# Substitutions in a minibinder against an acyl-CoA thioesterase

An arginine, with its long aliphatic stem and charged tip, marked one end of the binding site on this acyl-CoA thioesterase from the PVC group. It lay in a β-strand that paired with strand 3 of a 66-residue minibinder.

Target sequence: MTTPPAAIYVHRFAFPPTAEDENHHVNNVEYVRKLQEAAIAHTRHNGWSPEELHQHGWTWVVRSHHIEYLQPCRANQDIALLTWVANFKKIRSLRKYQFIRLADRAILANAQTDWIFLDAHRNRPIRIPPQVLAAYVIVTDAHAAHYATQICDT

Starting binder sequence: HYEKIKKVEKKLYEYKGFLVKDVAAYTKSGKRKPAQVAVNLKDDREEALKVVNERVERWLEKVDNE

Predicted complex (target, then binder):
């Protein structure tokens, strides 16, 4: 790996016009897709892409998502989606996210995903291997909130 | 019965292997607070339903206690 692992990963994007509903607001389901995209990008950045995990016989599976929508947004607005790992517990990881519109610093949504680590061949939960755990730094909500203010200021 | 919430809207459906519940809480102060919980169905829809409902109720109580 030629870049340092990230504790907080920033996934920058804009929703396409096709993501808007009849009221010209981005459809809620489109946020769910971005959660998975950001999580995969973070894991890839930290050296544990889905392909690398599969080579070891490992995979992550989503147990659940929870999203709280705070403000609507429109297509083509620049968004920073921050994501970080809030904890690891044996076979589980809690990942958190914050969607921020860059133009006005509005917090658009908060979310979390409950991930389960599996033996991909046996399709059963196993403890997260130490080398996967080592790729991440656990981030508190306070640290993430502070980080978010710094990104928007720069 | 909620102290700060006057109305709750819920919609349950299945989407791409998940049991999904859309929920919107309408506060007495006039705010609409939408959320979504999606739980992997696996082989046990009844278990997924229990989890979805529990997480929605936990979130509603969080909203009511803000």
């Amino acid at each position: 790996m030629t870049t340092p692992p990230a504790a907080i990963y920033v996934h920058r994007f804009a929703f396409p016009p096709t993501a808007e509903d009849e009221n010209h607001h981005v459809n809620n389901v489109e946020y769910v897709r971005k959660l998975q995209e950001a999580a995969i990008a973070h894991t890839r950045h930290n050296g544990w892409s889905p392909e690398e995990l599969h080579q070891h016989g490992w995979t992550w599976v989503v147990r659940s998502h929870h999203i709280e929508y705070l403000q609507p947004c429109r297509a083509n607005q620049d968004i920073a989606l921050l994501t970080w790992v809030a904890n690891f517990k044996k076979i589980r990881s809690l990942r958190k996210y914050q969607f921020i519109r860059l133009a006005d610093r509005a917090i658009l949504a908060n979310a979390q995903t409950d991930w389960i680590f599996l033996d991909a061949h046996r399709n059963r939960p196993i403890r997260i291997p130490p080398q996967v755990l080592a790729a991440y730094v656990i981030v508190t909500d306070a640290h993430a909130a502070h980080y978010a203010t710094q990104i928007c200021d720069t | 019965h909620y102290e700060k919430i006057k109305k709750v809207e819920k919609k349950l459906y299945e989407y791409k292997g998940f049991l999904v519940k859309d929920v919107a809480a309408y506060t007495k102060s006039g705010k609409r607070k939408p959320a979504q919980v999606a739980v992997n169905l696996k082989d046990d829809r009844e278990e997924a339903l229990k989890v979805v409902n529990e997480r929605v109720e936990r979130w509603l109580e969080k909203v009511d206690n803000e």

Binder residues P34, Q36, A38 and N40 formed backbone hydrogen bonds with target Y69, I67, H65 and that arginine, R63, respectively. All structures and binding effects were computed rather than measured. Each variant was compared with the reference, the best design up to that point.

## F18M

F18M, in binder strand 2, was predicted to diminish binding sharply. The phenylalanine had rested against target V62 and H65, whereas the variant could not be placed reliably. Flexible methionine may have filled this space less well than a rigid ring.

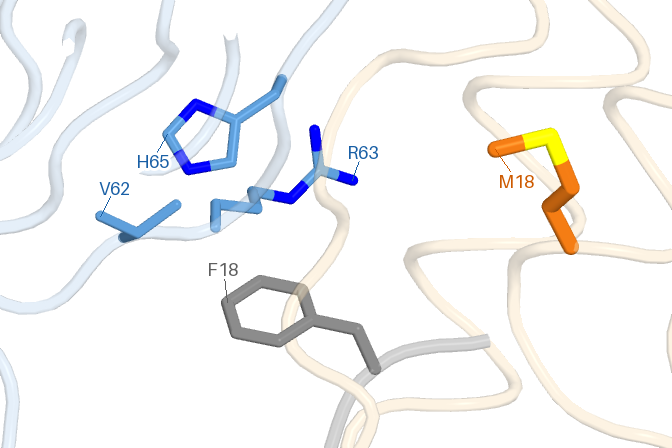
F18M overlaid on the reference pose near target V62, R63 and H65, with the old side chain gray, the new one orange and target residues blue. Dashes in these pictures mark polar contacts in a single prediction; the text counts only contacts that most of the models share.

## V39N

A large loss of binding was predicted for V39N, in strand 3. Valine had only grazed target R63 and S64, yet no dependable complex emerged without it. Asparagine favors β-structure less and may have unsettled the pairing strand.

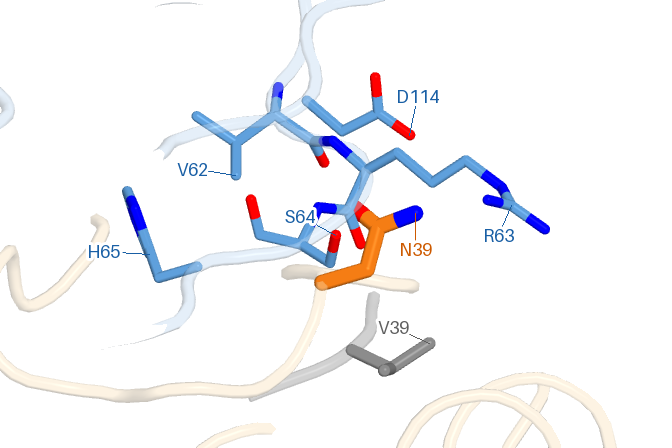
V39N superimposed on the reference pose beside target R63, S64 and D114.

## Q36W

Q36W, in strand 3, left predicted binding essentially unchanged and was not kept. Tryptophan preserved the backbone bond to target I67 and added packing against N28, V29, V32 and Y69. The contacts did not explain why this brought no benefit.

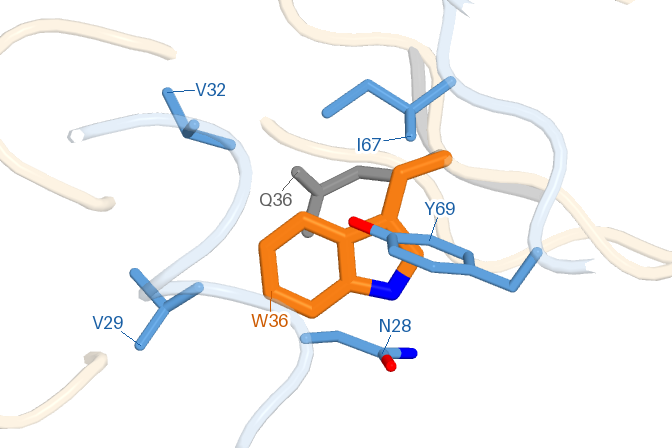
Q36W with target N28, V29, V32, I67 and Y69.

## R55Y

The helix substitution R55Y was predicted to be neutral and was set aside. Arginine had hydrogen-bonded to target S64 and formed a salt bridge with D114, but lay near the like-charged R63. Tyrosine instead leaned on target H66, which binder W59 ceased to contact. Gains and losses may have cancelled.

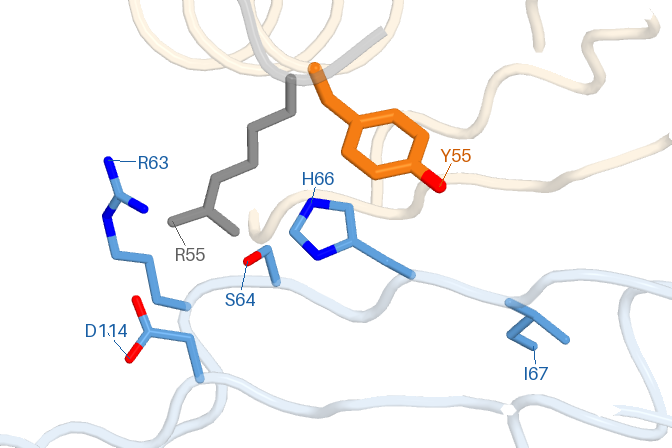
R55Y with target R63, S64, H66 and D114.

## K42F

K42F, in the loop after strand 3, was predicted to boost binding. Lysine had made no lasting contact, whereas phenylalanine settled against target V61, R63 and I116. Covering these aliphatic surfaces probably outweighed the loss of packing between binder Y15 and target V29. This variant became the reference.

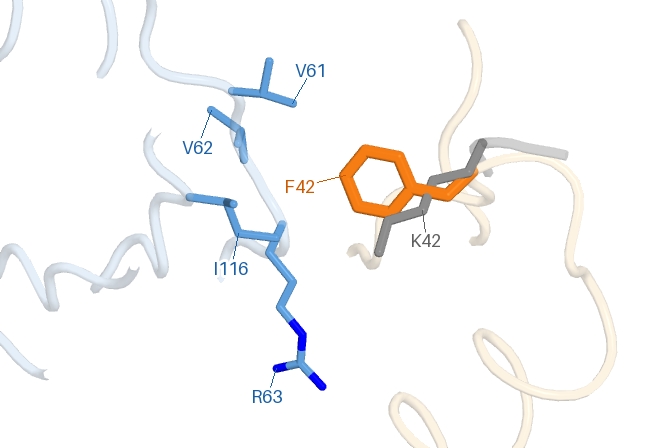
K42F with target V61, R63 and I116.

## F18D

Predicted binding fell steeply with F18D, in strand 2. The reference ring had packed against target V62, and the variant found no convincing placement, plausibly because burying a carboxylate beside valine is costly.

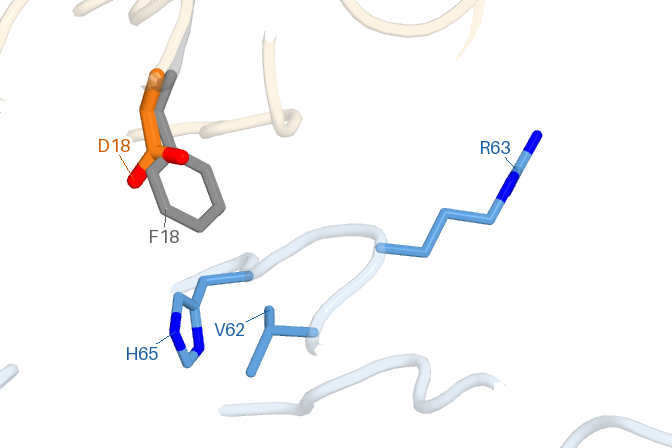
F18D overlaid on the reference pose near target V62, R63 and H65.

## W59K

W59K, in the helix, was predicted to diminish binding greatly. Tryptophan had covered target H66 and E68 and hydrogen-bonded to the latter. Although lysine could in principle pair with E68, the binding mode became uncertain, suggesting that charge could not replace the broad indole surface.

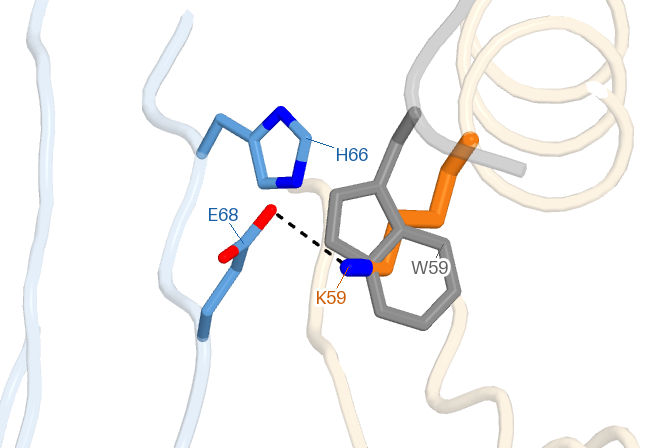
W59K with target H66 and E68.

## F18L

F18L, in strand 2, made little difference to predicted binding and was not adopted. In place of the ring's packing on target V62, leucine lightly brushed V32, V62 and H65. Binder Y15 and Q36 gained contacts with target V29 and Y69, while binder V37, F42 and R55 lost theirs with H66, I116 and D114, respectively. A bulky, branched hydrophobe apparently sufficed where methionine had not.

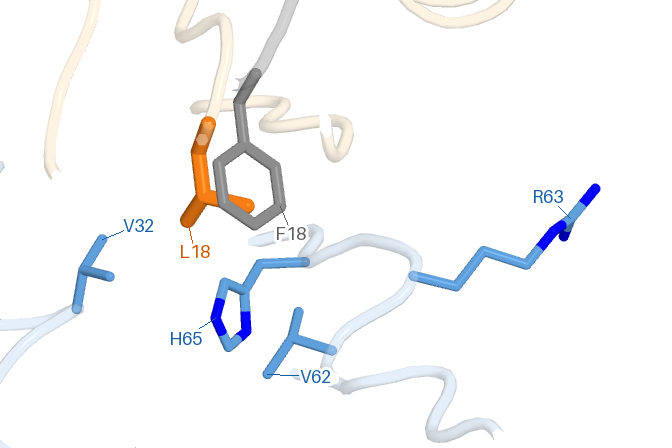
F18L with target V32, V62 and H65.

## V39I

The conservative strand 3 substitution V39I was predicted to diminish binding. Both side chains packed against target S64, but binder F42 lost contact with target I116, and binder K16 approached the like-charged target R33. The extra bulk may have disturbed the fit.

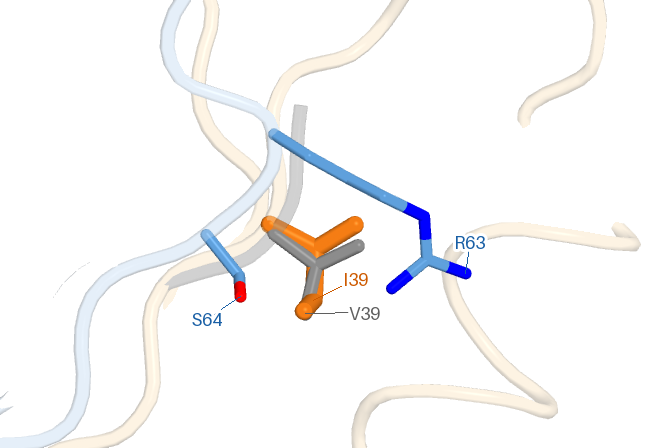
V39I with target R63 and S64.

## F18A

Truncation by F18A, in strand 2, was predicted to diminish binding severely. The ring that had met target V62 was gone, and no reliable complex was obtained. Alanine was presumably too short to fill the space.

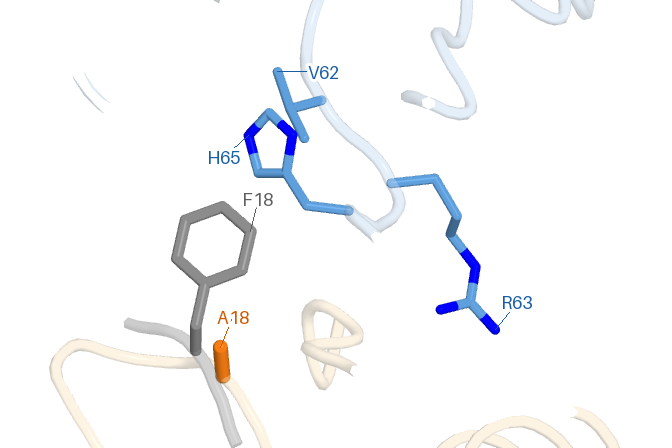
F18A with target V62, R63 and H65.

## A35S

A boost in binding was predicted for A35S, in strand 3, and it was carried forward. Alanine and serine both made only glancing contact with target H66, I67, E68 and Y69, so the contacts left the gain unexplained.

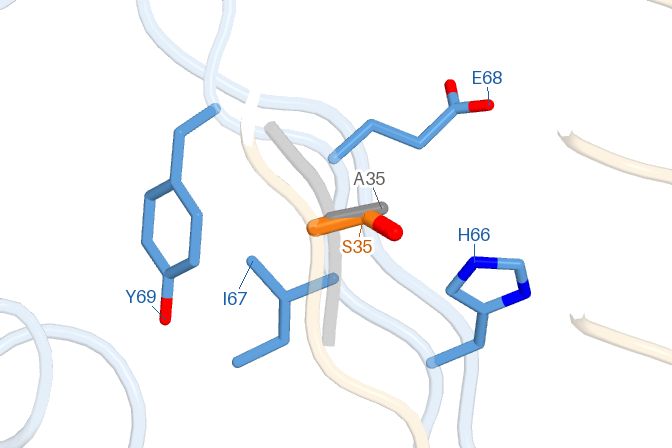
A35S with target H66, I67, E68 and Y69.

## V39K

V39K, in strand 3, greatly diminished predicted binding. Valine had sat against target S64, whereas the lysine variant had no well-defined position. Together with the asparagine and isoleucine results, this suggested a need for a compact, nonpolar, β-branched residue.

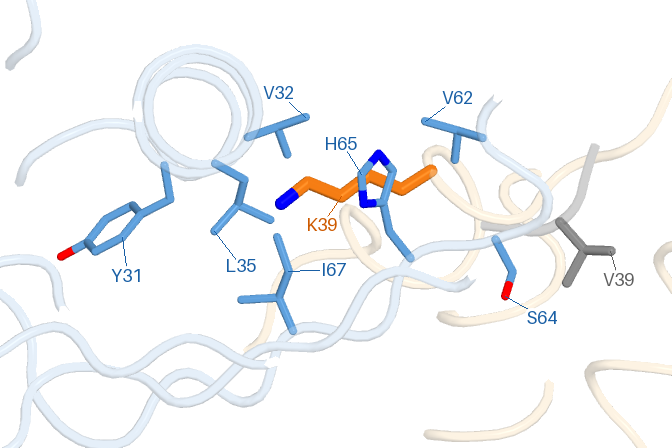
V39K superimposed on the reference pose with target V62, S64, H65 and I67.

## S35I+N40V

Together, the strand 3 substitutions S35I+N40V were predicted to diminish binding sharply. Serine had only skimmed the target, but asparagine had hydrogen-bonded to the backbone of target V62, besides pairing with and packing against R63. The variant could not be placed with confidence. Loss of the side-chain amide was a plausible cause, although neither substitution was tested alone.

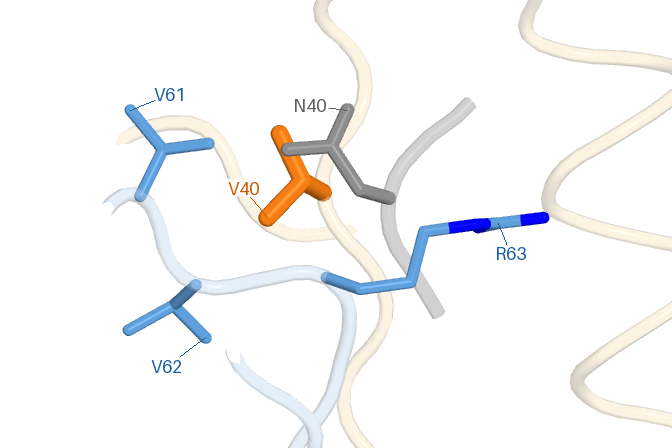
N40V with target V61, V62 and R63.

## F42W

Enlarging the loop residue through F42W was predicted to diminish binding. Tryptophan retained the contacts with target R63 and I116 but lost that with V61, suggesting that the smaller ring matched this patch better.

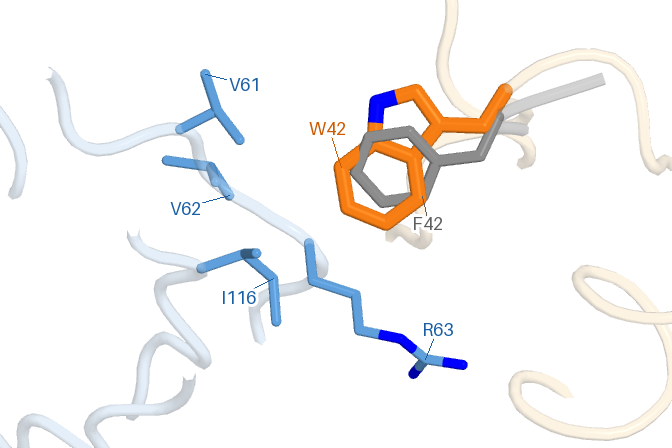
F42W with target V61, R63 and I116.

## A38L

A38L, in strand 3, was predicted to boost binding and entered the reference. Leucine kept the backbone bond to target H65 and added packing against V32 and H65, probably filling space that alanine had left empty. Binder Y15 regained target V29 and binder Q36 hydrogen-bonded to target Y69, although binder K16 again neared target R33.

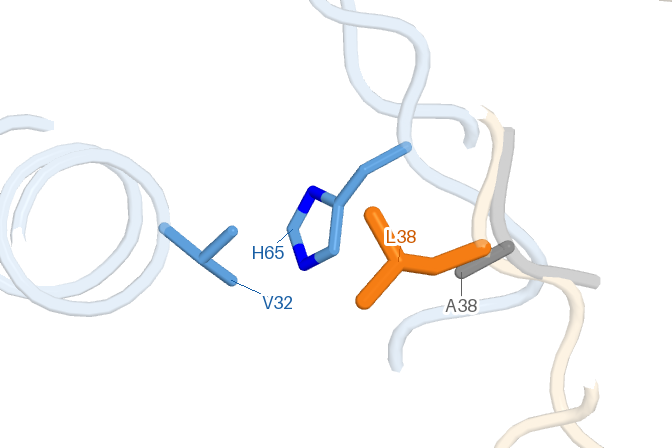
A38L with target V32 and H65.

## L38N

At the same position, L38N was predicted to diminish binding greatly. Asparagine maintained the interactions with target H65 but lost V32, and the binder shifted, separating its Y15, K16 and Q36 from target V29, R33 and Y69. As the two side chains are similar in size, nonpolar character appeared to matter.

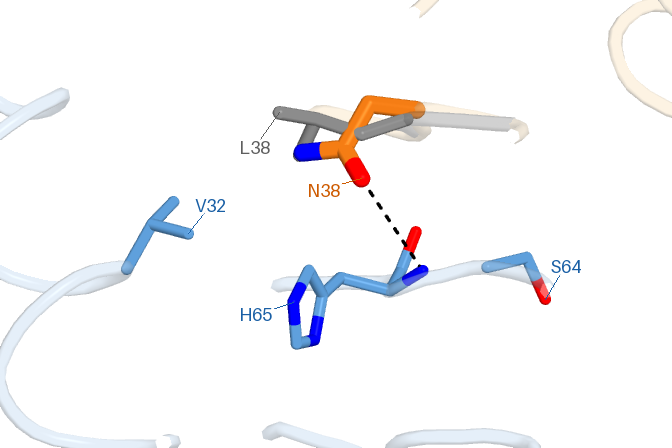
L38N with target V32, S64 and H65.

## A24T+R55I

Predicted binding rose with A24T+R55I, and both were retained. Position 24, in strand 2, had no persistent target contact before or after. In the helix, isoleucine gave up the bonds to target S64 and D114, removed the like charge near R63 and packed against H66. This exchange may have helped, but tyrosine had made a similar one without benefit, and neither substitution was isolated.

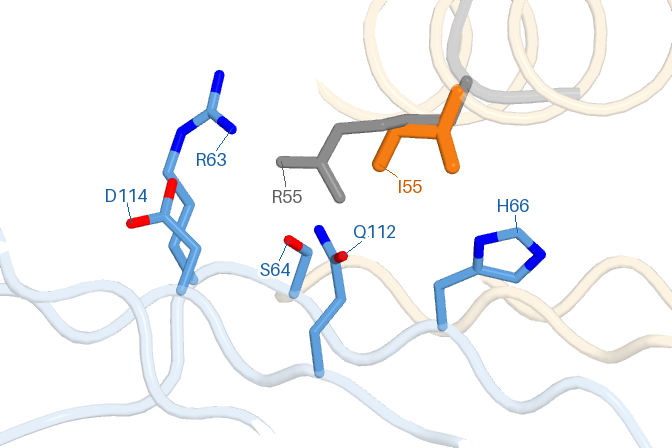
R55I with target R63, S64, H66 and D114.

## N40D+K62Y

N40D+K62Y, in strand 3 and the helix, was predicted to diminish binding severely. No credible arrangement of the complex emerged. The aspartate side chain could not donate a hydrogen bond to the backbone of target V62, and tyrosine could not preserve the salt bridge to target E68. Either or both might have been responsible.

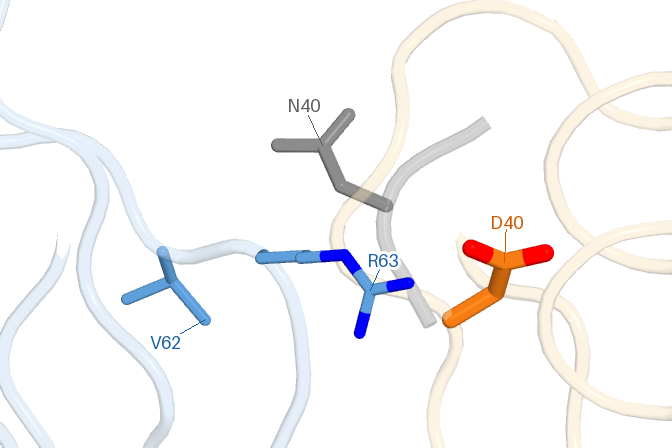
N40D overlaid on the reference pose beside target V62 and R63.

## V23I+K62E

V23I+K62E left predicted binding about level and was not carried forward. Position 23, in strand 2, made no steady contact in either form, while glutamate in the helix lost the salt bridge to target E68. That bridge therefore seemed dispensable, unless V23I compensated.

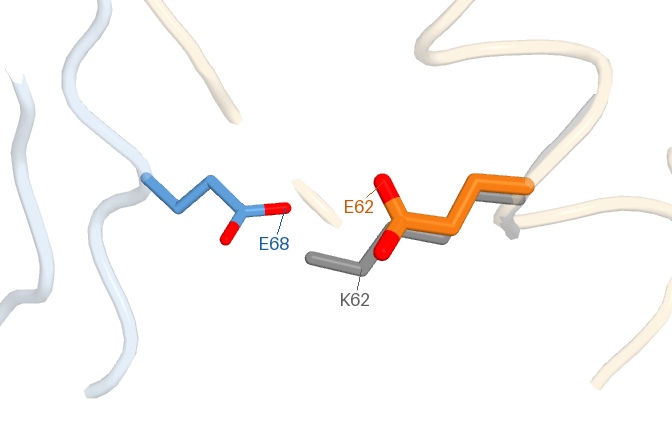
K62E with target E68.

## A24T+A35S+A38L+K42F+R55I

The best design overall combined these substitutions. It was predicted to bind far better than the starting design, with a confidently modelled interface in which binder S35 and V51 also packed against target E68 and R63, respectively.

Final binder sequence: HYEKIKKVEKKLYEYKGFLVKDVTAYTKSGKRKPSQVLVNLFDDREEALKVVNEIVERWLEKVDNE

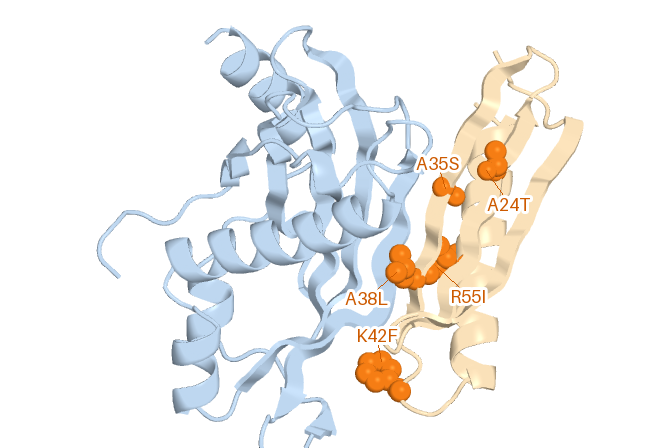
The final complex, with the target pale blue, the binder pale orange and side chains that differ from the start as orange spheres.

The predictions favored a binder strand paired with target R63 through Y69 and flanked by well-fitted hydrophobic side chains. These were leucine at binder position 38 against target V32 and H65, phenylalanine at 42 against V61, R63 and I116, phenylalanine or leucine at 18 near V62, and tryptophan at 59 over H66 and E68. Within the binder strand, they also favored serine at 35 and valine at 39. Support for asparagine at 40 and isoleucine at 55 came only from paired substitutions.

The predictions argued against charged or polar replacements at the binder's packing positions (18, 38, 39 and 59), a very small or flexible residue at 18, and extra bulk at 39 or 42.